# An antibody Fv against a Roseivivax AraC family regulator

The target is an AraC family transcriptional regulator from Roseivivax, possibly just one domain of it. Its site spans the ends of two helices, their adjoining loops and the nearby N-terminus.

Target sequence: MPPSTGVLVVEDEPIIALDMSCELRLAGWGVVGPALSLDHARRLLLNEGFRVALLDVNVGDETSFDFARACRSEGIAVIFMTGYSRAILPEDLADSVLLRKPVQMSELRAALAG

Starting antibody: VH: EVQLQQSGPVLVKPGASVKISCKASGYTFTSAKMHWVRQSNGKSLEWIGRINPVTDVTSYKHNFKDKASLTVDKSSSTAYMELHSLTSEDSAVYYCARGPIDYWGQGTTLTVSS VL: QAVVTQESALTTSPGETVTLTCRSSTGAITTGNFVNWVQEKPDHLFTGLIAGTTDRVPGVPARFSGSLIGDKAALTITGAQTEDEAIYFCALISLSETVFGGGTKLTVL

Predicted complex (target, then binder):
Amino acid sequence: MPPSTGVLVVEDEPIIALDMSCELRLAGWGVVGPALSLDHARRLLLNEGFRVALLDVNVGDETSFDFARACRSEGIAVIFMTGYSRAILPEDLADSVLLRKPVQMSELRAALAG
Amino acid sequence: EVQLQQSGPVLVKPGASVKISCKASGYTFTSAKMHWVRQSNGKSLEWIGRINPVTDVTSYKHNFKDKASLTVDKSSSTAYMELHSLTSEDSAVYYCARGPIDYWGQGTTLTVSS
Amino acid sequence: QAVVTQESALTTSPGETVTLTCRSSTGAITTGNFVNWVQEKPDHLFTGLIAGTTDRVPGVPARFSGSLIGDKAALTITGAQTEDEAIYFCALISLSETVFGGGTKLTVL
């Protein structure tokens, strides 16, 4: 993985998770996971080193909001992916970067550069 | 093969500080968090804390937050633990362990004696 | 504050199956928990066996397996060998802390 950048991808749709991971690797990013569930994501957070998490807002039957808070407590920047508006984000997460699905690679690259 | 090589045994007086090193090889250093654990003569294991080598953010068990300071040097793939204000009760064997606490260093014996 | 409890000692014989258990004072251990198993051999030699409750660390012999049994985490050694005589610790891992059990001394006679 690139030494300066690892991106955790949390997406419960396997084909989407794979496609995003491949695109990130082609763009020069290391990929942690991808995680298809929040249980898997929590295991990666406990054990892996990374600084950015790319999170679907809904993963299985849960929102990713508590996981996002755990990431931020570890110094990890959170980028949400959603088909919904920013209004769905809780107040303490409302300033998070948000990408509208379907996520375009140019938007993802811009979010990771910021 | 993953290896964690720790610095040698240390004998110090009460009140001193000591810095223990843990040099990692056989994996990408920044891909995994580093944990620190001690074992006292009563054979119990105590988790001291962990560090995210990408963000430098640390987490400590409450009773160690004023006792231990964890750092990393990414360029040398080395994790460090500094222990402060040592007393005889800090005499133990100290270990680094890679997250997910799968590979352990050989241990560093610390003796605090007047 | 969680307390993790293990059997203090167990005895087995070569070729036998033995199961070590790990219980948390804060409730049942479930698939939402993460439990590691670590082996300590003489001269403070620590080796991870199981990470994440069920996942065998690469290079660990297949006779070691991790599982959930009822409300406990378990380490099973299927076909114990004399070199398996060691102290075995479980660790309950969370974002706020890691809590080790007191260790089980396994004797293989």
């Amino acid at each position: 993985m690139p030494p300066s950048t690892g991106v955790l991808v949390v997406e419960d749709e396997p084909i989407i998770a794979l496609d995003m991971s491949c695109e990130l690797r082609l763009a020069g990013w290391g990929v942690v996971g991808p995680a298809l569930s929040l249980d898997h994501a929590r295991r990666l957070l406990l054990n892996e080193g990374f600084r950015v998490a790319l999170l679907d807002v809904n993963v299985g039957d849960e929102t990713s909001f508590d996981f996002a808070r755990a990431c931020r407590s570890e110094g990890i920047a959170v980028i949400f992916m959603t088909g919904y508006s920013r209004a769905i984000l809780p107040e303490d997460l409302a300033d998070s970067v948000l990408l509208r699905k379907p996520v375009q690679m140019s938007e993802l690259r811009a979010a990771l550069a910021g | 093969e993953v290896q964690l090589q720790q610095s040698g045994p240390v004998l110090v007086k009460p009140g001193a500080s000591v810095k223990i090193s843990c040099k990692a090889s056989g994996y990408t250093f920044t891909s995994a968090k580093m944990h620190w654990v001690r074992q006292s003569n009563g054979k119990s294991l105590e988790w001291i804390g962990r560090i995210n080598p990408v963000t430098d953010v640390t987490s400590y068990k409450h009773n160690f937050k004023d006792k231990a300071s964890l750092t990393v040097d990414k360029s040398s793939s080395t994790a460090y633990m500094e222990l402060h204000s040592l007393t005889s009760e800090d005499s133990a064997v100290y270990y680094c362990a890679r997250g997910p606490i799968d590979y352990w260093g050989q241990g560093t014996t610390l003796t605090v004696s007047s | 504050q969680a307390v993790v409890t293990q059997e203090s000692a167990l005895t087995t014989s070569p070729g036998e199956t033995v199961t070590l258990t790990c219980r948390s004072s804060t409730g049942a251990i479930t698939t939402g928990n993460f439990v590691n198993w670590v082996q300590e051999k003489p001269d403070h030699l620590f080796t991870g066996l199981i990470a994440g409750t069920t996942d065998r660390v690469p290079g660990v012999p297949a006779r070691f397996s991790g599982s959930l049994i009822g409300d406990k985490a378990a380490l099973t050694i299927t076909g114990a060998q004399t070199e398996d005589e060691a102290i075995y610790f479980c660790a309950l891992i969370s974002l706020s802390e890691t809590v080790f059990g007191g260790g089980t001394k396994l004797t293989v006679l």

Residues are numbered sequentially along each chain, rather than by an antibody scheme. All structures and binding outcomes here were computed by a model, and none was measured.

## The helix end and the Gly49 loop

Trial 1 put leucine in place of light-chain Ile93 and phenylalanine in place of light-chain Leu95. Predicted binding was essentially unchanged, and the starting design remained the current lead. The original pair had covered target Leu45 and Leu46. Phe95 kept Leu45 and reached target Ala70, while Leu93 only grazed Leu46, suggesting an even trade of hydrophobic contact.

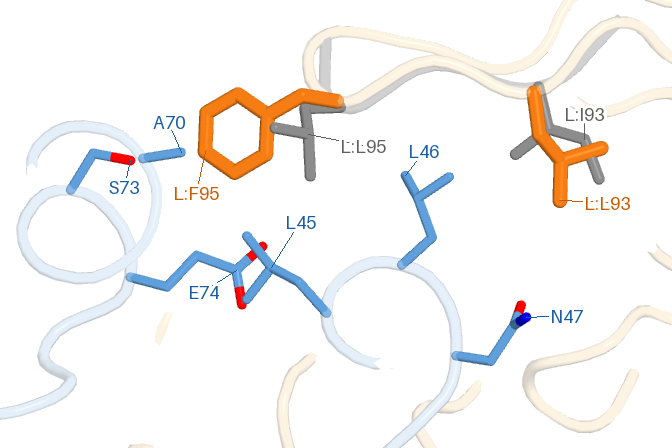
Light-chain Leu93 and Phe95 near target Leu45, Leu46 and Ala70, with old side chains gray, new ones orange and target residues blue. Each close-up shows one of several predicted models, with close polar atoms joined by dashes; the text follows the consensus of the predictions, so the two can differ.

Trial 2, with histidine in place of heavy-chain Ser31 and lysine in place of heavy-chain Asn52, was far less likely to bind, by the model, and was dropped. Ser31 had hydrogen-bonded backbone to backbone with target Gly49, and Asn52 to the backbone of target Phe50. The variant could not be placed reliably. Larger side chains may have crowded this loop.

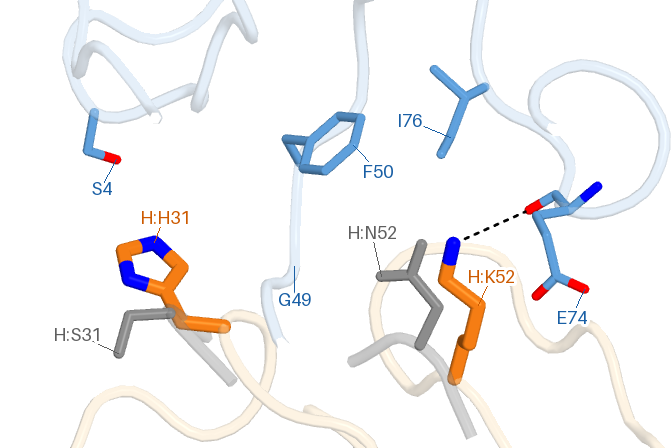
Heavy-chain His31 and Lys52 with target Gly49, Phe50 and Glu74.

Trial 3 used serine in place of heavy-chain Phe29 and alanine in place of heavy-chain Ser31. It outperformed in silico and became the current lead. Alanine preserved the Gly49 bond, which needs no hydroxyl, and position 29 had no lasting target contact before or after. Heavy-chain Asn52 switched from target Phe50 to Glu74, and heavy-chain Thr55 left target Arg51. These contacts offered no clear explanation for the gain.

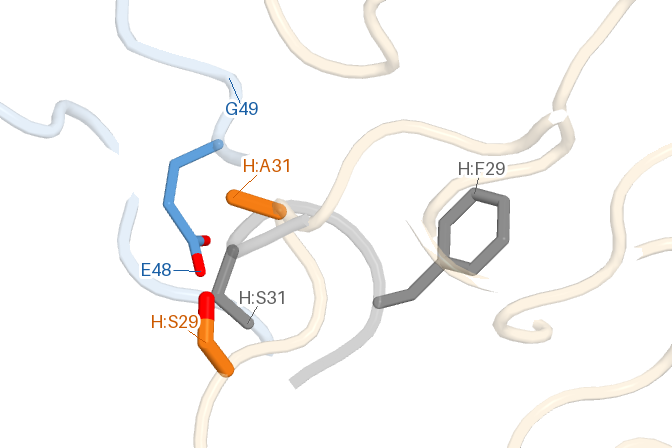
Heavy-chain Ser29 and Ala31 with target Glu48 and Gly49.

## CDR-H2 and the target's N-terminus

Trial 4 introduced glutamine in place of heavy-chain Val54 and serine in place of light-chain Thr54. Predicted binding improved, and both changes entered the current lead. Like valine, glutamine lay against target Gly49, Phe50 and Arg51, but its amide also hydrogen-bonded to the backbone of target Ser4 and Gly6. Heavy-chain Asn52 and Thr55 recovered their earlier contacts. Light-chain position 54 stayed off the target, making glutamine's polar reach the likelier, though unproven, cause.

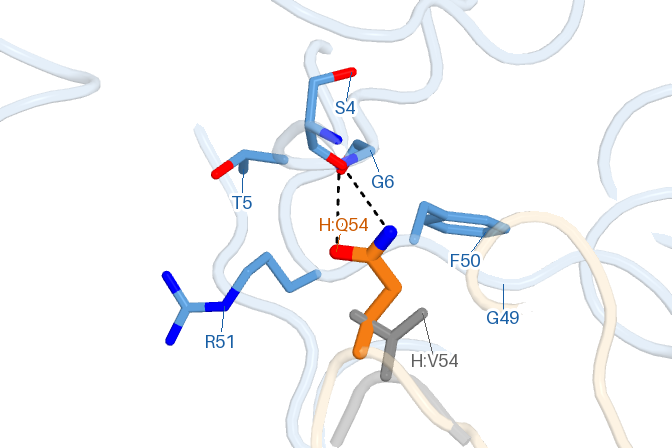
Glutamine in place of heavy-chain Val54, with target Ser4, Gly6, Gly49, Phe50 and Arg51.

Trial 5 placed tyrosine at both heavy-chain Asn52 and heavy-chain Gly99. The pair was predicted to be very harmful and was discarded. Asn52 had bonded to the target's Phe50 backbone, and Gly99 had just brushed target Asn47. No dependable binding arrangement emerged, perhaps because one or both rings lacked room.

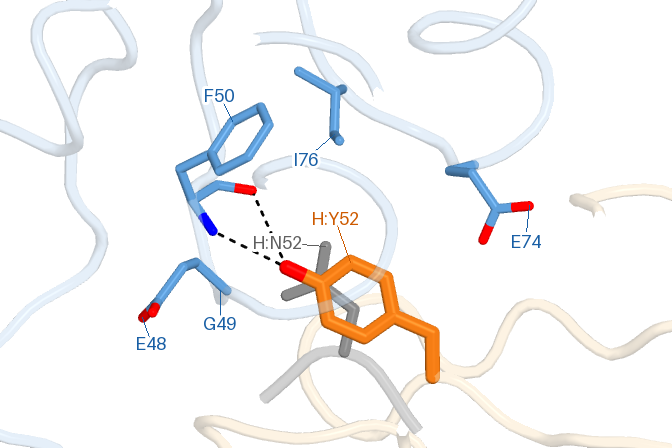
Tyrosine in place of heavy-chain Asn52, with target Gly49, Phe50 and Glu74.

Trial 6, with phenylalanine in place of heavy-chain Thr55 and histidine in place of heavy-chain Ser59, was a much poorer predicted binder and was set aside. Phenylalanine still rested on target Arg51, Gly75 and Ile76 but lost threonine's hydrogen bond to the Glu74 backbone. Heavy-chain Gln54 also let go of target Ser4. His59 bonded to Glu74, which serine had scarcely reached, yet this apparently could not offset the losses.

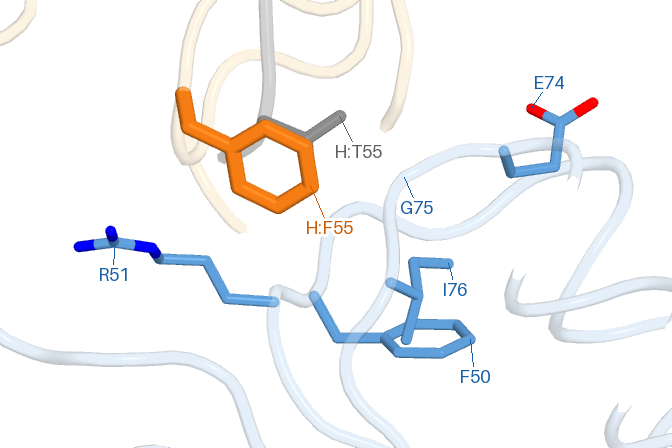
Phenylalanine in place of heavy-chain Thr55, with target Arg51, Glu74, Gly75 and Ile76.

Trial 7 tested tyrosine in place of heavy-chain Gln54 and leucine in place of light-chain Phe34. It underperformed badly in silico, leaving the current lead intact. Tyrosine retained the bond to target Ser4 but lost the Gly6 bond and the packing against Arg51. Leu34 held target Arg43 and Leu46 but, unlike phenylalanine, missed Asn47. Either loss could have contributed.

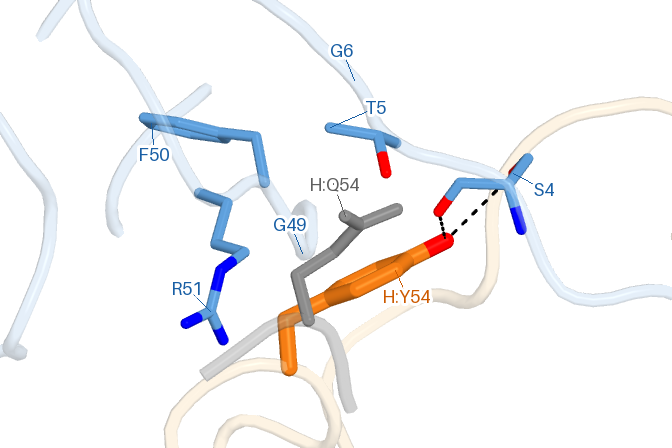
Tyrosine in place of heavy-chain Gln54, with target Ser4, Gly6 and Arg51.

## Around Leu46, Glu48 and Glu74

Trial 8 combined leucine in place of light-chain Ile93 with histidine in place of light-chain Leu95. Predicted binding was reduced, and neither change was kept. Position 93 still touched target Leu46, but His95 left Leu45 and Leu46, and heavy-chain Arg50 lost its salt bridge to target Glu74. Since Leu93 had been tolerated alongside Phe95, the polar histidine probably suited this greasy patch poorly.

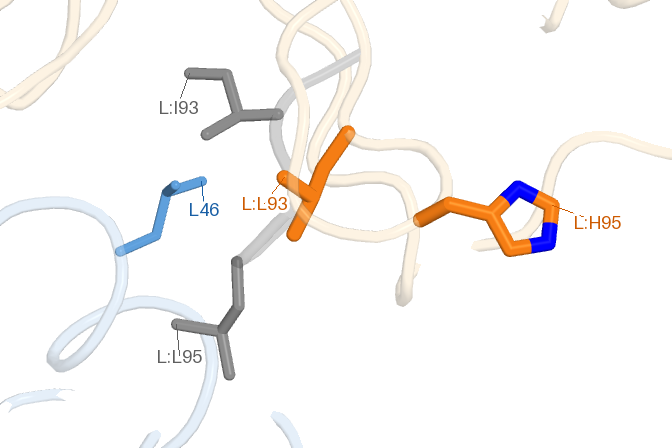
Light-chain Leu93 and His95 with target Leu46, the old binder overlaid on the new pose.

Trial 9 had alanine in place of heavy-chain Arg50 and arginine in place of heavy-chain Gly99. The model found it much less likely to bind, and it went no further. Alanine gave up the Glu74 salt bridge. Arg99 formed one with target Glu48, but heavy-chain Lys33 stopped packing against target Asn47 and Glu48, so the new arginine may have disturbed an established contact.

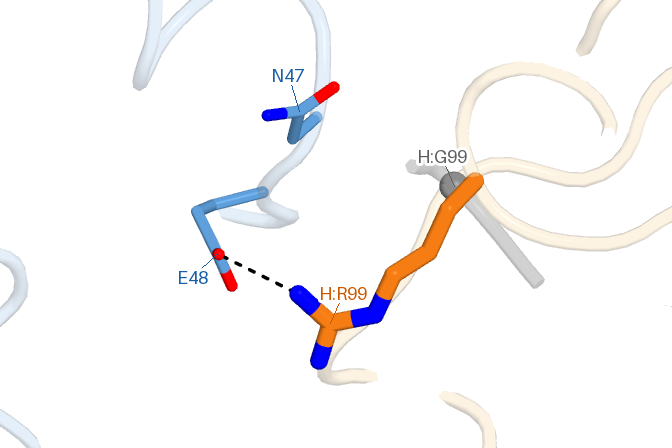
Arginine in place of heavy-chain Gly99, with target Asn47 and Glu48.

Trial 10 brought lysine in place of heavy-chain Ala32 and threonine in place of light-chain Ile93. This better predicted binder became the current lead. Where alanine had only skimmed the target loop, lysine lay along Glu48 and formed a salt bridge with it. Thr93 maintained contact with target Leu46, and heavy-chain His35 gained a hydrogen bond to target Asn47. Charge pairing plausibly helped, though the changes were not separated.

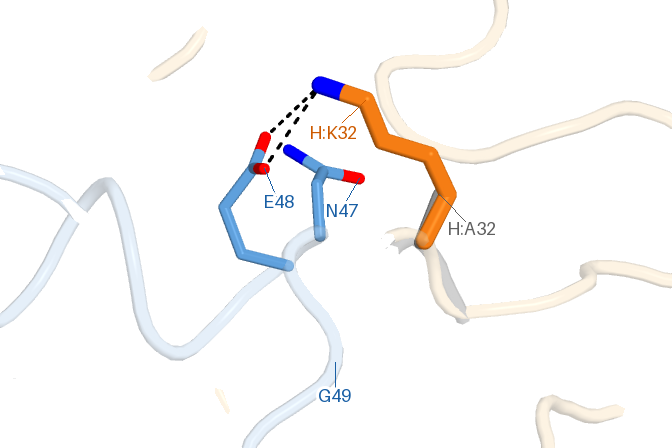
Lysine in place of heavy-chain Ala32, with target Asn47, Glu48 and Gly49.

Trial 11, with alanine in place of heavy-chain Lys32 and histidine in place of heavy-chain Lys33, was predicted to be harmful and was rejected. Lys32's salt bridge to target Glu48 and Lys33's to Glu74 both vanished, as did the bonds from heavy-chain His35 and Asn52. His33 bonded to the target backbone at Leu46, Asn47 and Glu48, but that seemed a poor substitute for positive charge.

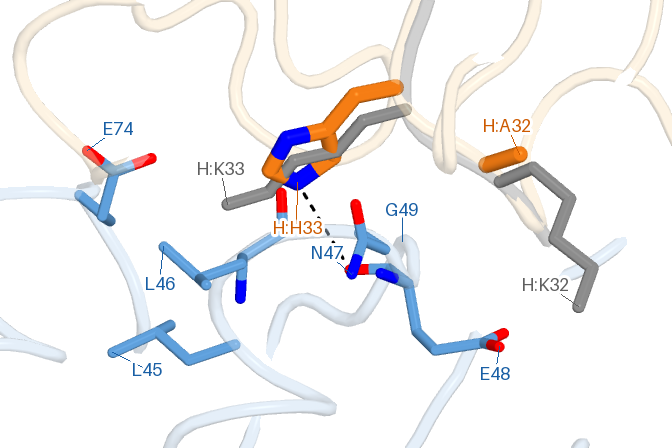
Heavy-chain Ala32 and His33 with target Leu46, Asn47, Glu48 and Glu74.

Trial 12 put alanine in place of heavy-chain Lys33 and glutamate in place of heavy-chain Gly99. Predicted binding fell sharply, so the current lead stood. The model found no convincing placement. Alanine could not reproduce lysine's links to the target's Leu45 backbone and Glu74, while glutamate may have crowded Asn47 or repelled Glu48.

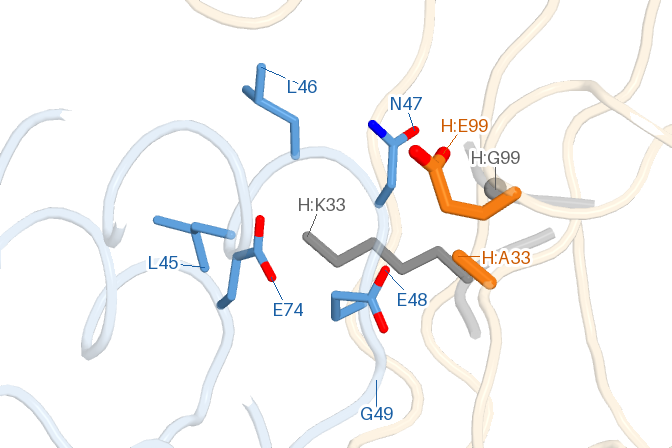
Heavy-chain Ala33 and Glu99 overlaid on the earlier design's pose, with target Leu45, Asn47, Glu48 and Glu74.

Trial 13 used tyrosine in place of heavy-chain Arg50 and arginine in place of light-chain Gly32. It underperformed in silico and was not retained. Tyrosine touched target Leu46 but replaced the Glu74 salt bridge with a hydrogen bond. Arg32, unlike the glycine, reached the target, pairing with Asp39 and Glu62 while approaching positively charged Arg42. That repulsion, the missing charge at Glu74 or the loss of heavy-chain His35's bond may have outweighed the gains.

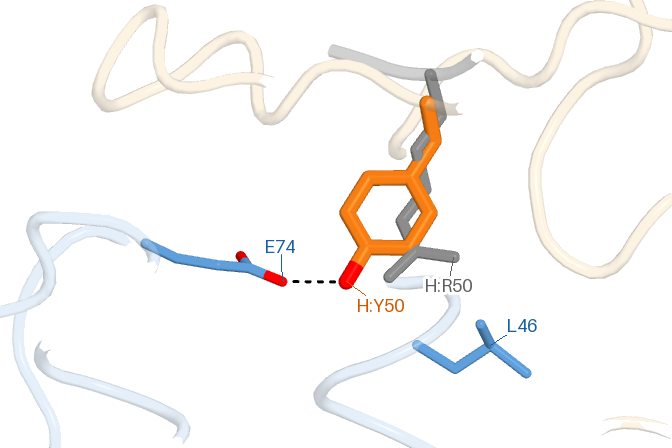
Tyrosine in place of heavy-chain Arg50, with target Leu46 and Glu74.

## CDR-L3 and the heavy-chain loop tips

Trial 14, with valine in place of light-chain Thr93 and alanine in place of light-chain Ser94, gave a poorer predicted binder and was dropped. Both positions met target Leu46 as before, 94 only faintly. However, heavy-chain His35 lost target Asn47 and heavy-chain Thr55 lost Ile76. The removed hydroxyls may have helped position the loops, but the local contacts did not explain the decline.

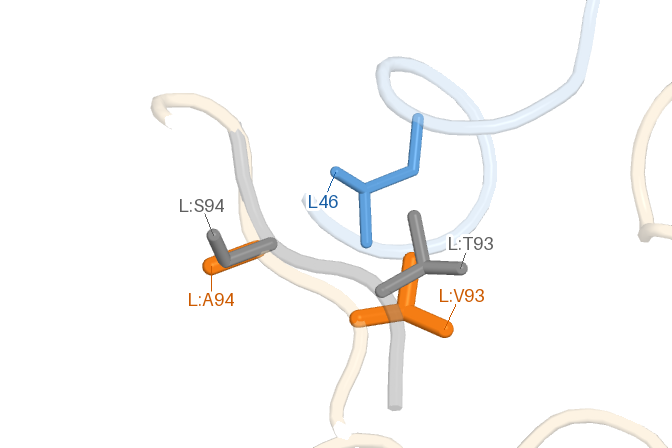
Light-chain Val93 and Ala94 with target Leu46.

Trial 15 introduced histidine in place of heavy-chain Gln54 and alanine in place of heavy-chain Pro100. Predicted binding was greatly reduced, and the current lead was kept. Histidine bonded to the target's Gly49 backbone but lost Ser4, Thr5, Gly6 and Arg51. Ala100 still touched target Asn47, though the His35 bond disappeared again. Shorter reach at 54 or the loss of proline's rigidity could have been responsible.

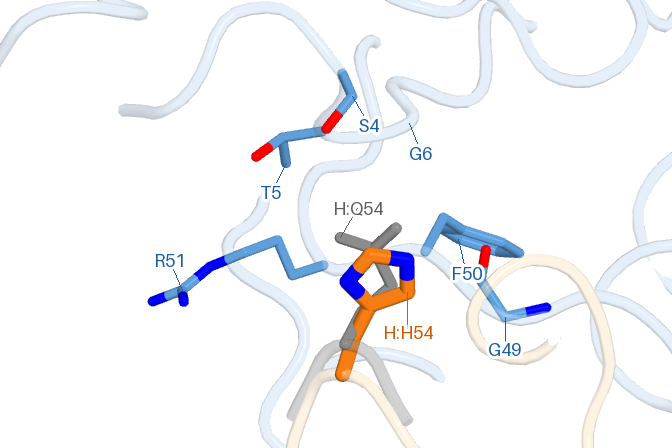
Histidine in place of heavy-chain Gln54, with target Ser4, Gly6, Gly49 and Arg51.

## The whole interface

The best design came from trial 10. It carried heavy-chain Ser29, Ala31, Lys32 and Gln54 with light-chain Ser54 and Thr93, and was a far better predicted binder than the start, with a confidently modelled interface.

Final antibody: VH: EVQLQQSGPVLVKPGASVKISCKASGYTSTAKKMHWVRQSNGKSLEWIGRINPQTDVTSYKHNFKDKASLTVDKSSSTAYMELHSLTSEDSAVYYCARGPIDYWGQGTTLTVSS VL: QAVVTQESALTTSPGETVTLTCRSSTGAITTGNFVNWVQEKPDHLFTGLIAGTSDRVPGVPARFSGSLIGDKAALTITGAQTEDEAIYFCALTSLSETVFGGGTKLTVL

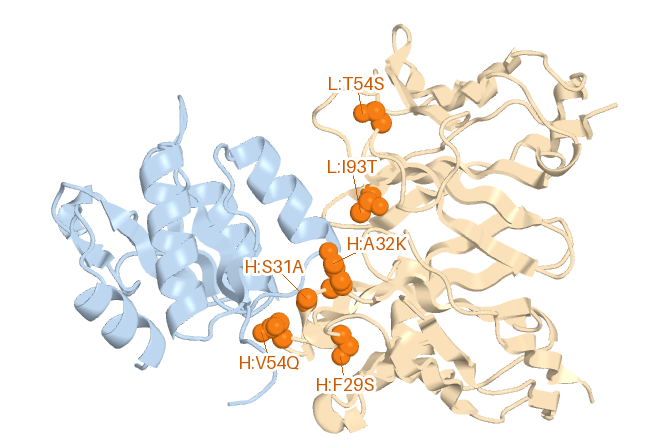
The final complex, with the target pale blue, the binder pale orange and side chains that differ from the start as orange spheres.

The predictions favored positive charge facing the target's glutamates: heavy-chain Lys32 at Glu48, and heavy-chain Lys33 and Arg50 at Glu74. They also favored hydrogen bonds to exposed target backbone, from a small residue at heavy-chain 31, compact polar Asn52 and Thr55, and the long, flexible Gln54. Target Leu45 and Leu46 suited hydrophobic cover from light-chain Leu95 and Phe34, with Thr93 alongside, while heavy-chain His35 and Pro100 met Asn47.

Because changes came in pairs, individual blame remained uncertain. Even so, the predictions argued against enlarging heavy-chain Gly99 or Asn52, putting rings at heavy-chain 54 or 55, placing a polar residue at light-chain 95, and giving up either salt bridge to target Glu74.